Designing a minibinder for a fibronectin type III-like domain-containing protein

The target is a fibronectin type III-like domain-containing protein from Sphingomonadaceae.

Target sequence: LPLKEGADVGYRWYARQKAKPLFPFGYGLSYTDFAYSDLSVTGGATITATFTVRNTGKVAGADVPQLYLTALAGSSELRLIGWDKVALAPGESRHVTVTVDRRLLARFDEKAHVWRIPAGRYGLALGTSAADLGPRAEVTLSAASFKP

Starting binder: MKTAEEIEKEIKEIIEEEKKKGSRRELLDRLSEYLVELAEEGEIEIIQDTENVASNTSRYVLQLGDETIEFTVR

Computed backbone of the complex, before any changes:
């Protein structure tokens, strides 16, 4: 079952569709291939990833590169923390920047009534889905906190 | 209580020792542990850690009071 996307209409949160054309290809799936390269990840106040997406196929298409948190302080994780969507002509490359919303790195401290980003080593992976991860990087952050 | 010079020296020692072992991942893990300990003790803030995967380099910027320490690990 393909998942939604495409004009990913901001109003259909992707009910399951069936049958013949409901998600025949073309409604959000790409008929071409993409490759990721030149991943650079910066940790600081938040996490920012930059990388290049190239359409390696012969047909125009769109890709949705996704940045996942895969480890924090030695513990396994698997959470989507950022993404972008790019449409590319055949052979086209594009430089992409994904900046992570700090709230996705933080936990709420009820006692202190603040959000806290834990200090430690963050493992990251760039992929096309949670099941299809490619380049990886790790960065170390200091602890930080901010008000709700 | 540590000075920027003392911290730079310790960082250089960690880098030199771990490079003899030949594992970049272990070097970065060890360095990360040291830097996080310093940050938790209030000696530094880790302003930036940038890993460039293609070049296998990591660049760090640390804040110590009004001074910064910047270095790159390959």
């Amino acid at each position: 079952l393909p998942l939604k996307e495409g004009a990913d209409v901001g109003y259909r949160w992707y009910a399951r569709q069936k049958a013949k054309p409901l998600f025949p290809f073309g409604y959000g799936l790409s008929y071409t291939d993409f490759a990721y390269s030149d991943l650079s990840v910066t940790g600081g106040a938040t996490i920012t990833a930059t990388f290049t997406v190239r359409n390696t196929g012969k047909v125009a298409g769109a890709d949705v590169p996704q940045l996942y948190l895969t480890a924090l302080a030695g513990s396994s994780e698997l959470r989507l923390i950022g993404w972008d969507k790019v449409a590319l002509a055949p052979g086209e490359s594009r430089h992409v920047t994904v900046t992570v919303d700090r709230r996705l790195l933080a936990r709420f401290d009820e006692k202190a009534h603040v959000w806290r980003i834990p200090a430690g080593r963050y493992g990251l992976a760039l992929g096309t889905s949670a099941a299809d991860l490619g380049p990886r990087a790790e960065v170390t952050l200091s602890a930080a906190s901010f008000k709700p | 209580m540590k000075t920027a010079e003392e911290i730079e020296k310790e960082i250089k020692e960690i880098i030199e020792e771990e490079k003899k072992k030949g594992s970049r991942r272990e070097l970065l893990d060890r360095l990360s542990e040291y830097l996080v300990e310093l940050a938790e003790e209030g000696e530094i803030e880790i302003i930036q850690d940038t890993e460039n995967v293609a070049s296998n380099t990591s660049r760090y910027v640390l804040q110590l009071g009004d001074e910064t320490i910047e270095f790159t690990v390959r």

All structures and binding outcomes described here are computed, not measured.

Design 1. With D29Y, I47H and N52Y, predicted affinity is far lower than for the starting binder, and no reliable bound structure emerges. Binder D29, in the second helix, had formed a salt bridge with target R121, which tyrosine cannot do. I47 and N52, in the binder's first strand, had only grazed the target. The lost charge pair is a plausible cause, but the mutations are not tested separately.

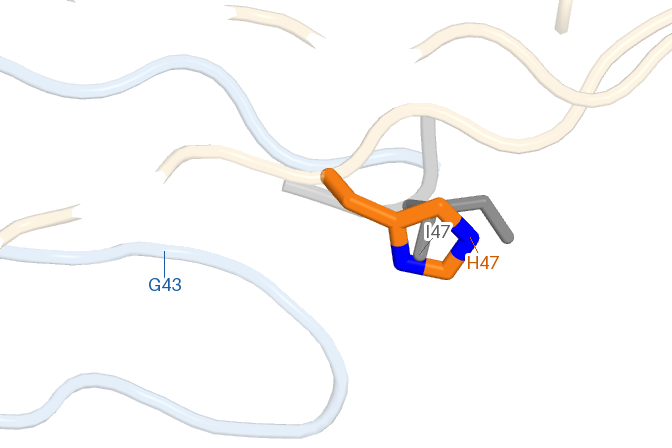
I47H near target G43, with the variant laid onto the earlier pose and the old side chain in gray, the new one in orange and target residues in blue. In every panel, a dashed line is a polar contact in that particular model; the text goes by what most predictions agree on, which may be fewer bonds.

Design 2. L28P sends predicted binding sharply downward from the starting level. Binder L28 only brushes target R121, yet the variant cannot be placed with confidence. Proline lacks a backbone NH and probably disrupts the second helix, which presents R25, D29 and S32 to the target.

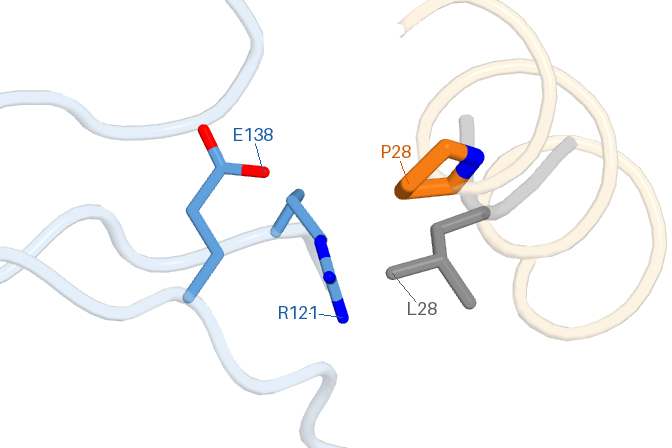
L28P with target R121 and E138.

Design 3. The binder is changed by L28I, I46L and Q48L, and a large impairment is predicted, with no dependable complex. In the first strand, I46 had made a backbone hydrogen bond to target S142, and Q48 had rested against target T42. Leucine favors strands less than isoleucine does and lacks glutamine's polar tip, but either effect, or the helix mutation, could be responsible.

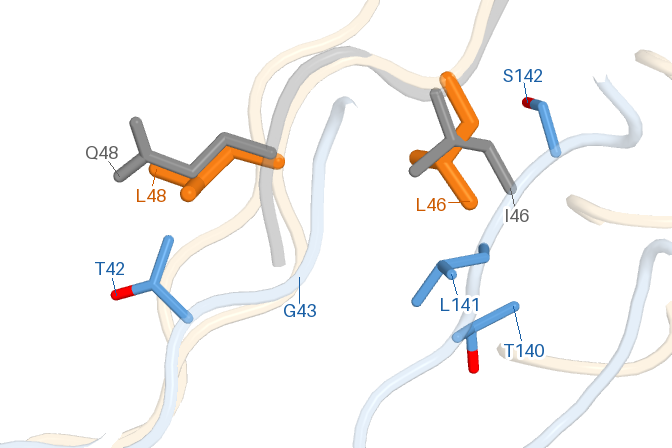
Q48L and I46L, laid onto the earlier pose, with target T42, G43, T140, L141 and S142.

Design 4. Following R25K, D49N and A54S, predicted binding is enhanced. Binder K25 keeps the salt bridge to target E138. N49 does what aspartate did, pairing backbones with target G43, lying against V139 and hydrogen bonding to the backbone of T140, but without a charge. In the loop after the strand, S54 hydrogen bonds to target D38, which alanine had hardly reached. The added bond and the neutral amide may both help, though neither is isolated. All three mutations are carried forward in the best design so far.

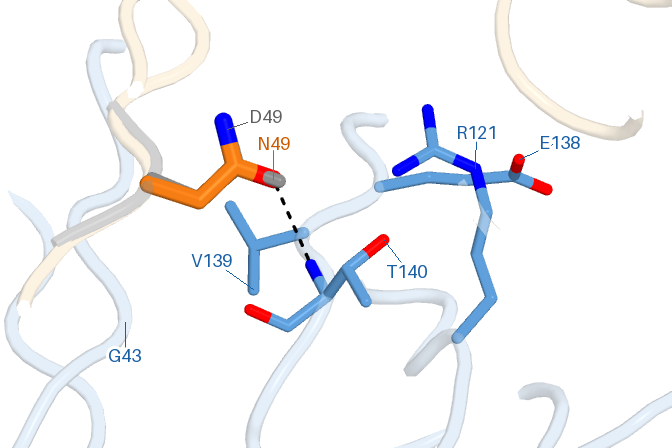
D49N with target G43, R121, E138, V139 and T140.

Design 5. The E51Y variant has a predicted affinity similar to the best design so far. Like glutamate, binder Y51 pairs its backbone with target V41 and leans on A137. Elsewhere, binder D29 settles against target R121, while binder K25 comes near that same positive charge. The ring finds no new partner, and glutamate is kept.

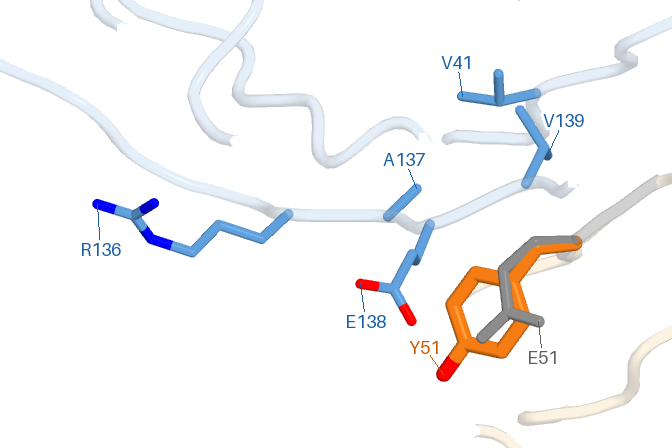
E51Y with target V41, R136, A137, E138 and V139.

Design 6. E45A, E51W and V53Y together move predicted binding downward. Binder W51 now reaches target R136 as well as A137, and Y53 extends from target L39 to Y11 and P135. Both keep their backbone bonds, while position 45 remains at the fringe of target S142. The contacts do not explain the decline, but they show that touching more of the target need not improve a design.

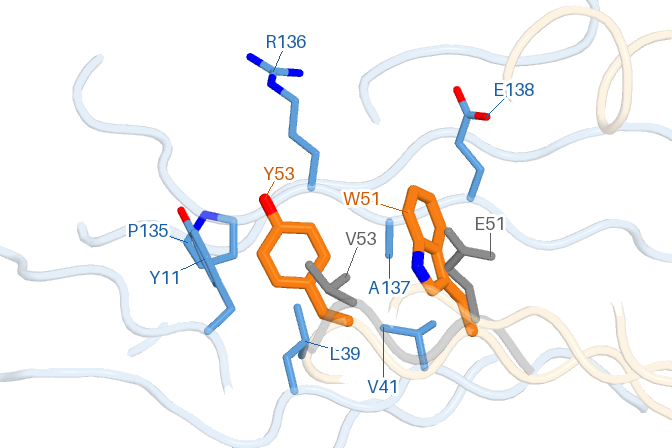
E51W and V53Y, with the old binder laid onto the new pose, beside target Y11, L39, V41, P135, R136, A137 and E138.

Design 7. The mutation E40L brings a large predicted impairment and leaves the binding mode uncertain. Binder E40, in the second helix, had only skimmed target A119, so lost contacts say little. Replacing a charge with a hydrophobic group may disturb the binder itself.

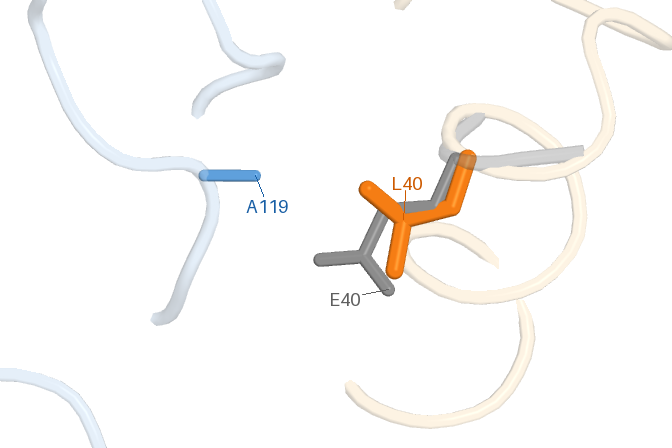
E40L, laid onto the earlier pose, near target A119.

Design 8. Following E45T, predicted binding is greatly reduced. Binder E45 had lightly touched target S142, whereas threonine has no stable partner. The binder shifts, and its Q48, E51 and S54 lose their respective side-chain contacts with target T42, A137 and D38. A peripheral residue thus seems able to influence how the whole strand sits.

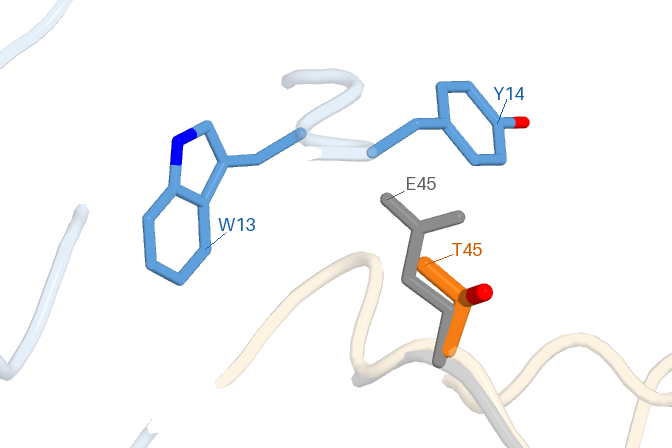
E45T, with the old binder laid onto the new pose, and target W13 and Y14.

Design 9. For T50Y, predicted affinity is far lower than for the best design so far, and no trustworthy placement is found. Binder T50 had both hydrogen bonded to target T42 and nestled against it. Tyrosine also has a hydroxyl, but holds it much farther from the backbone, probably too far to serve this close neighbor.

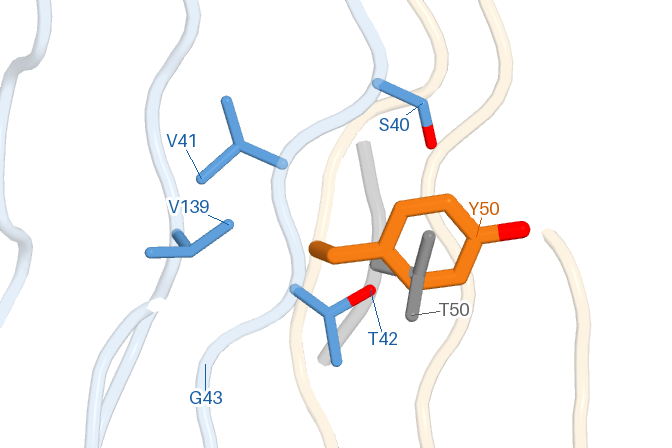
T50Y, laid onto the earlier pose, with target S40, V41, T42, G43 and V139.

Design 10. With Q48F, predicted binding falls steeply and the complex becomes uncertain. Binder Q48 had also lain against target T42. A rigid aromatic ring may suit this small polar residue less well than a flexible amide does.

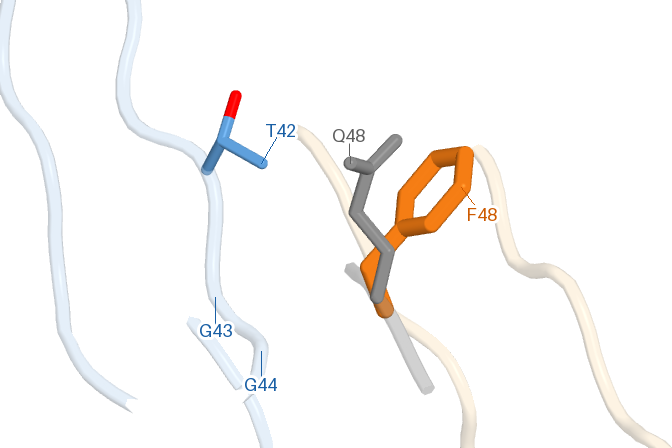
Q48F with target T42, G43 and G44.

Design 11. The binder is changed by Y60A, and the modelled result is severe impairment, without a convincing bound structure. Y60 sits in the binder's second strand and makes only glancing contact with target R121. Its ring may instead support the binder's fold, with alanine leaving a gap.

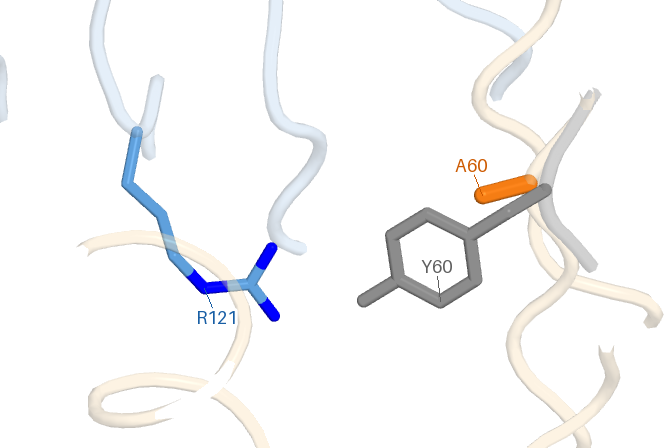
Y60A, laid onto the earlier pose, near target R121.

Design 12. Following S32E, N49E and E51Q, predicted binding is much reduced. Binder E32 still hydrogen bonds to target T140, but loses serine's close fit against T140 and R121 and puts a negative charge near target E138. E49 keeps the earlier contacts and adds more with T140. Q51 keeps its backbone pairing but moves from target A137 to V139, and binder N52 meets target S40. Repulsion in an increasingly acidic patch may outweigh the new contacts.

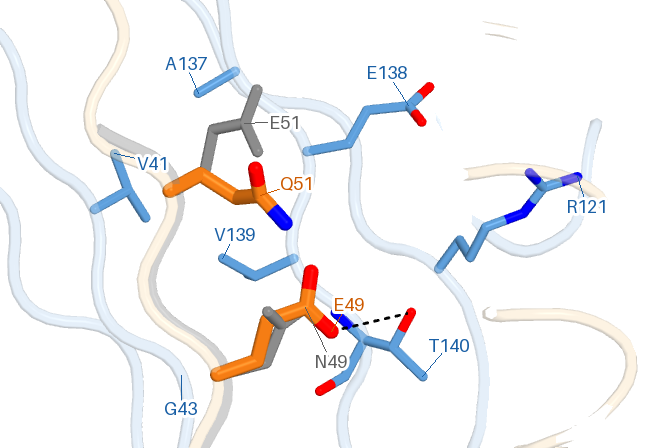
N49E and E51Q with target V41, G43, R121, A137, E138, V139 and T140.

Design 13. The variant with I46V, V53F and S54G has far lower predicted affinity and no well-defined position on the target. Binder V53 had paired backbones with target L39 and fitted against it. Phenylalanine may be too bulky there, while glycine cannot make serine's bond to target D38 and could loosen the loop. Shortening I46, near target S142, may also contribute.

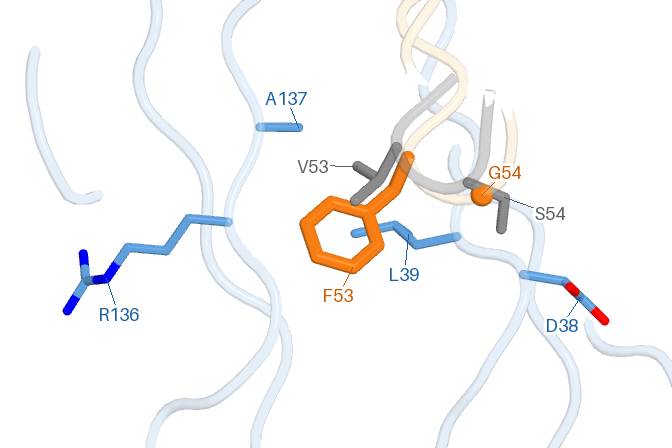
V53F and S54G with target D38, L39, R136 and A137.

Design 14. N49P turns predicted binding sharply downward, and the model cannot settle on a complex. Binder N49 had paired its backbone with target G43 and bonded to the backbone of T140. Proline has neither a backbone NH nor a polar side chain, so it probably breaks the pairing between the strands.

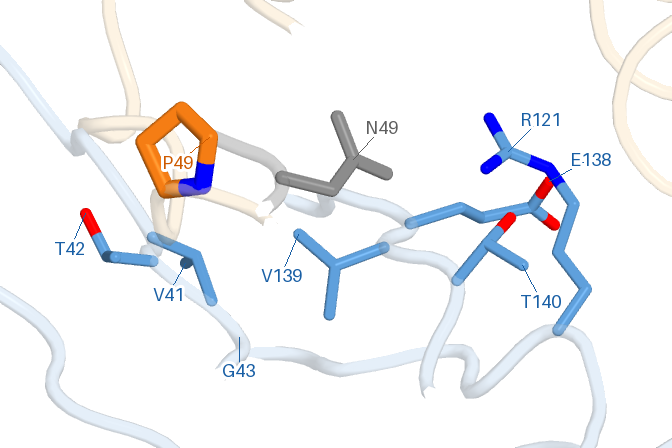
N49P, laid onto the earlier pose, with target V41, T42, G43, R121, E138, V139 and T140.

Design 15. The binder is changed by E51T, and enhanced binding is predicted. Threonine preserves the backbone pairing with target V41 and the contact with A137. It also hydrogen bonds to the backbone of target E138, a bond that glutamate makes in the starting binder but not in design 4. A short, strand-favoring side chain with a hydroxyl may hold this geometry more readily, and it removes a charge near E138. T51 joins K25, N49 and S54 in the best design so far.

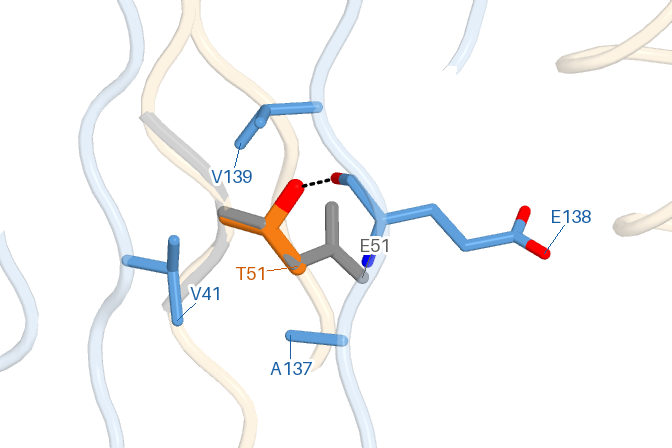
E51T with target V41, A137, E138 and V139.

Design 16. Following L28I, S32D and T51R, predicted binding is reduced. Binder D32 gains a salt bridge with target R121 and keeps the hydrogen bond to T140, though it no longer fits closely against it. I28, like leucine, scarcely meets R121. Binder R51 keeps its contacts with target V41 and A137 but loses the bond to the E138 backbone, which may cost more than the salt bridge provides.

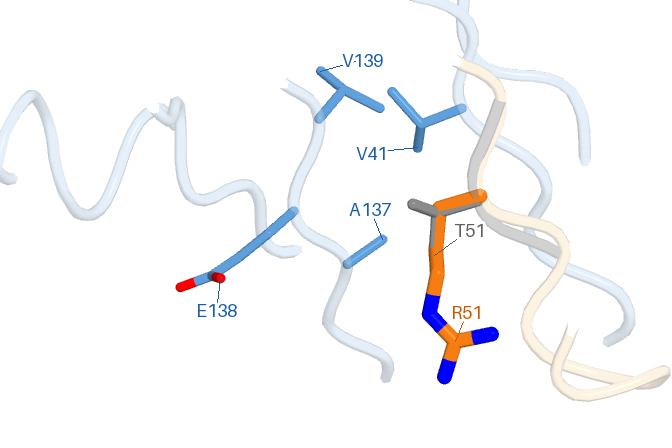
T51R with target V41, A137, E138 and V139.

Design 17. For E45Y, predicted affinity is far lower than for the best design so far. The tyrosine lies against target S142, which glutamate had only grazed, but the binder shifts, as it does with threonine here. Glutamate seems to help maintain the binding position, although its contacts do not reveal how.

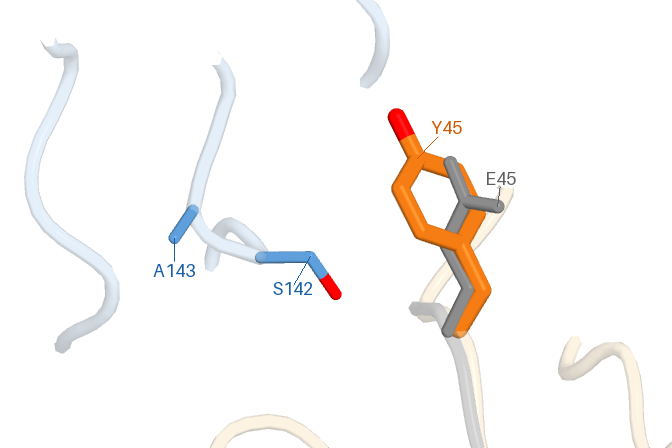
E45Y, with the old binder laid onto the new pose, beside target S142 and A143.

Design 18. T50Y, now in a binder carrying T51, moves predicted binding downward, less steeply than in design 9. The ring lies against target S40, as does binder N52, but threonine's hydrogen bond and close fit with target T42 are gone. Binder T51 also loses its contact with target A137. Both results suggest that position 50 needs a short side chain able to engage T42.

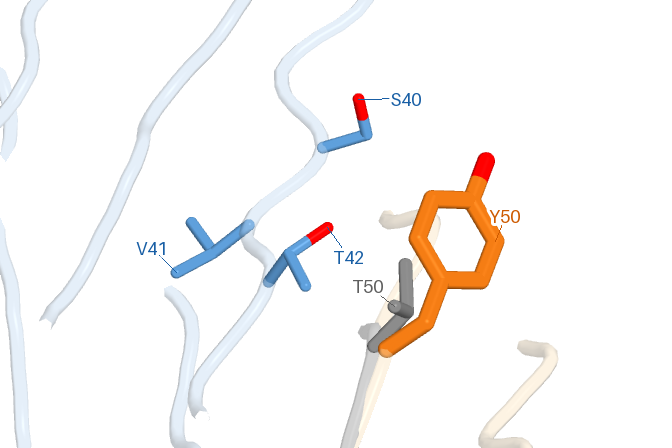
T50Y with target S40, V41 and T42.

Design 19. The binder is changed by D29Q, E40R and Q48H, and a large impairment is predicted, with no reliable complex. Neutral Q29 would ease the repulsion from target E138 but cannot form the salt bridge with R121. R40 reverses a charge near target A119, and H48 puts a ring beside target T42. The results of designs 1, 7 and 10 suggest that any of these positions could be responsible.

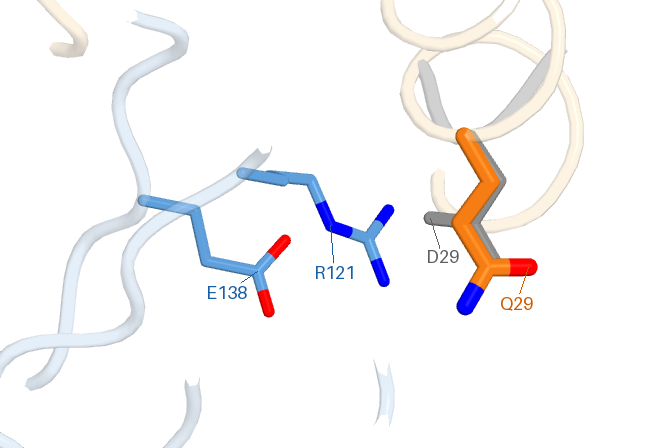
D29Q, laid onto the earlier pose, with target R121 and E138.

The best design overall is design 15, carrying R25K, D49N, E51T and A54S. Its predicted binding is far better than that of the starting binder, and its interface is modelled with confidence.

Final binder: MKTAEEIEKEIKEIIEEEKKKGSRKELLDRLSEYLVELAEEGEIEIIQNTTNVSSNTSRYVLQLGDETIEFTVR

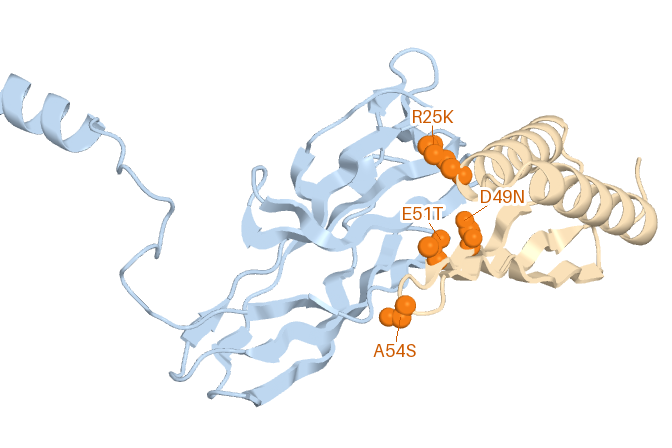
The whole final complex, with the target in pale blue, the binder in pale orange and the side chains that differ from the start as orange spheres.

For this target, the predictions favor a binder strand that pairs with the target's backbone, joining binder positions 49, 51 and 53 to target G43, V41 and L39, with I46 bonding to target S142. The preferred side chains along it are mostly compact and polar. Binder Q48 and T50 meet target T42, N49 and T51 bond to the backbone of target T140 and E138, and S54 reaches target D38. Binder V53 adds a small hydrophobic contact with target L39.

On the helix, the predictions favor aspartate at 29 for target R121, a small hydroxyl at 32 for target T140, and valine at 36 against target A119 and G120. Binder K25 is less clearly useful, since the final model shows it near the like charge of target R121 and without its earlier salt bridge.

The predictions argue against proline in the helix or the pairing strand, aromatic rings at 48 and 50, and probably extra negative charge near target E138. Rings at 51 and 53 bring no predicted gain. Binder L28, E40, E45 and Y60 are best left alone, since single mutations at each greatly weaken predicted binding even though these residues hardly contact the target.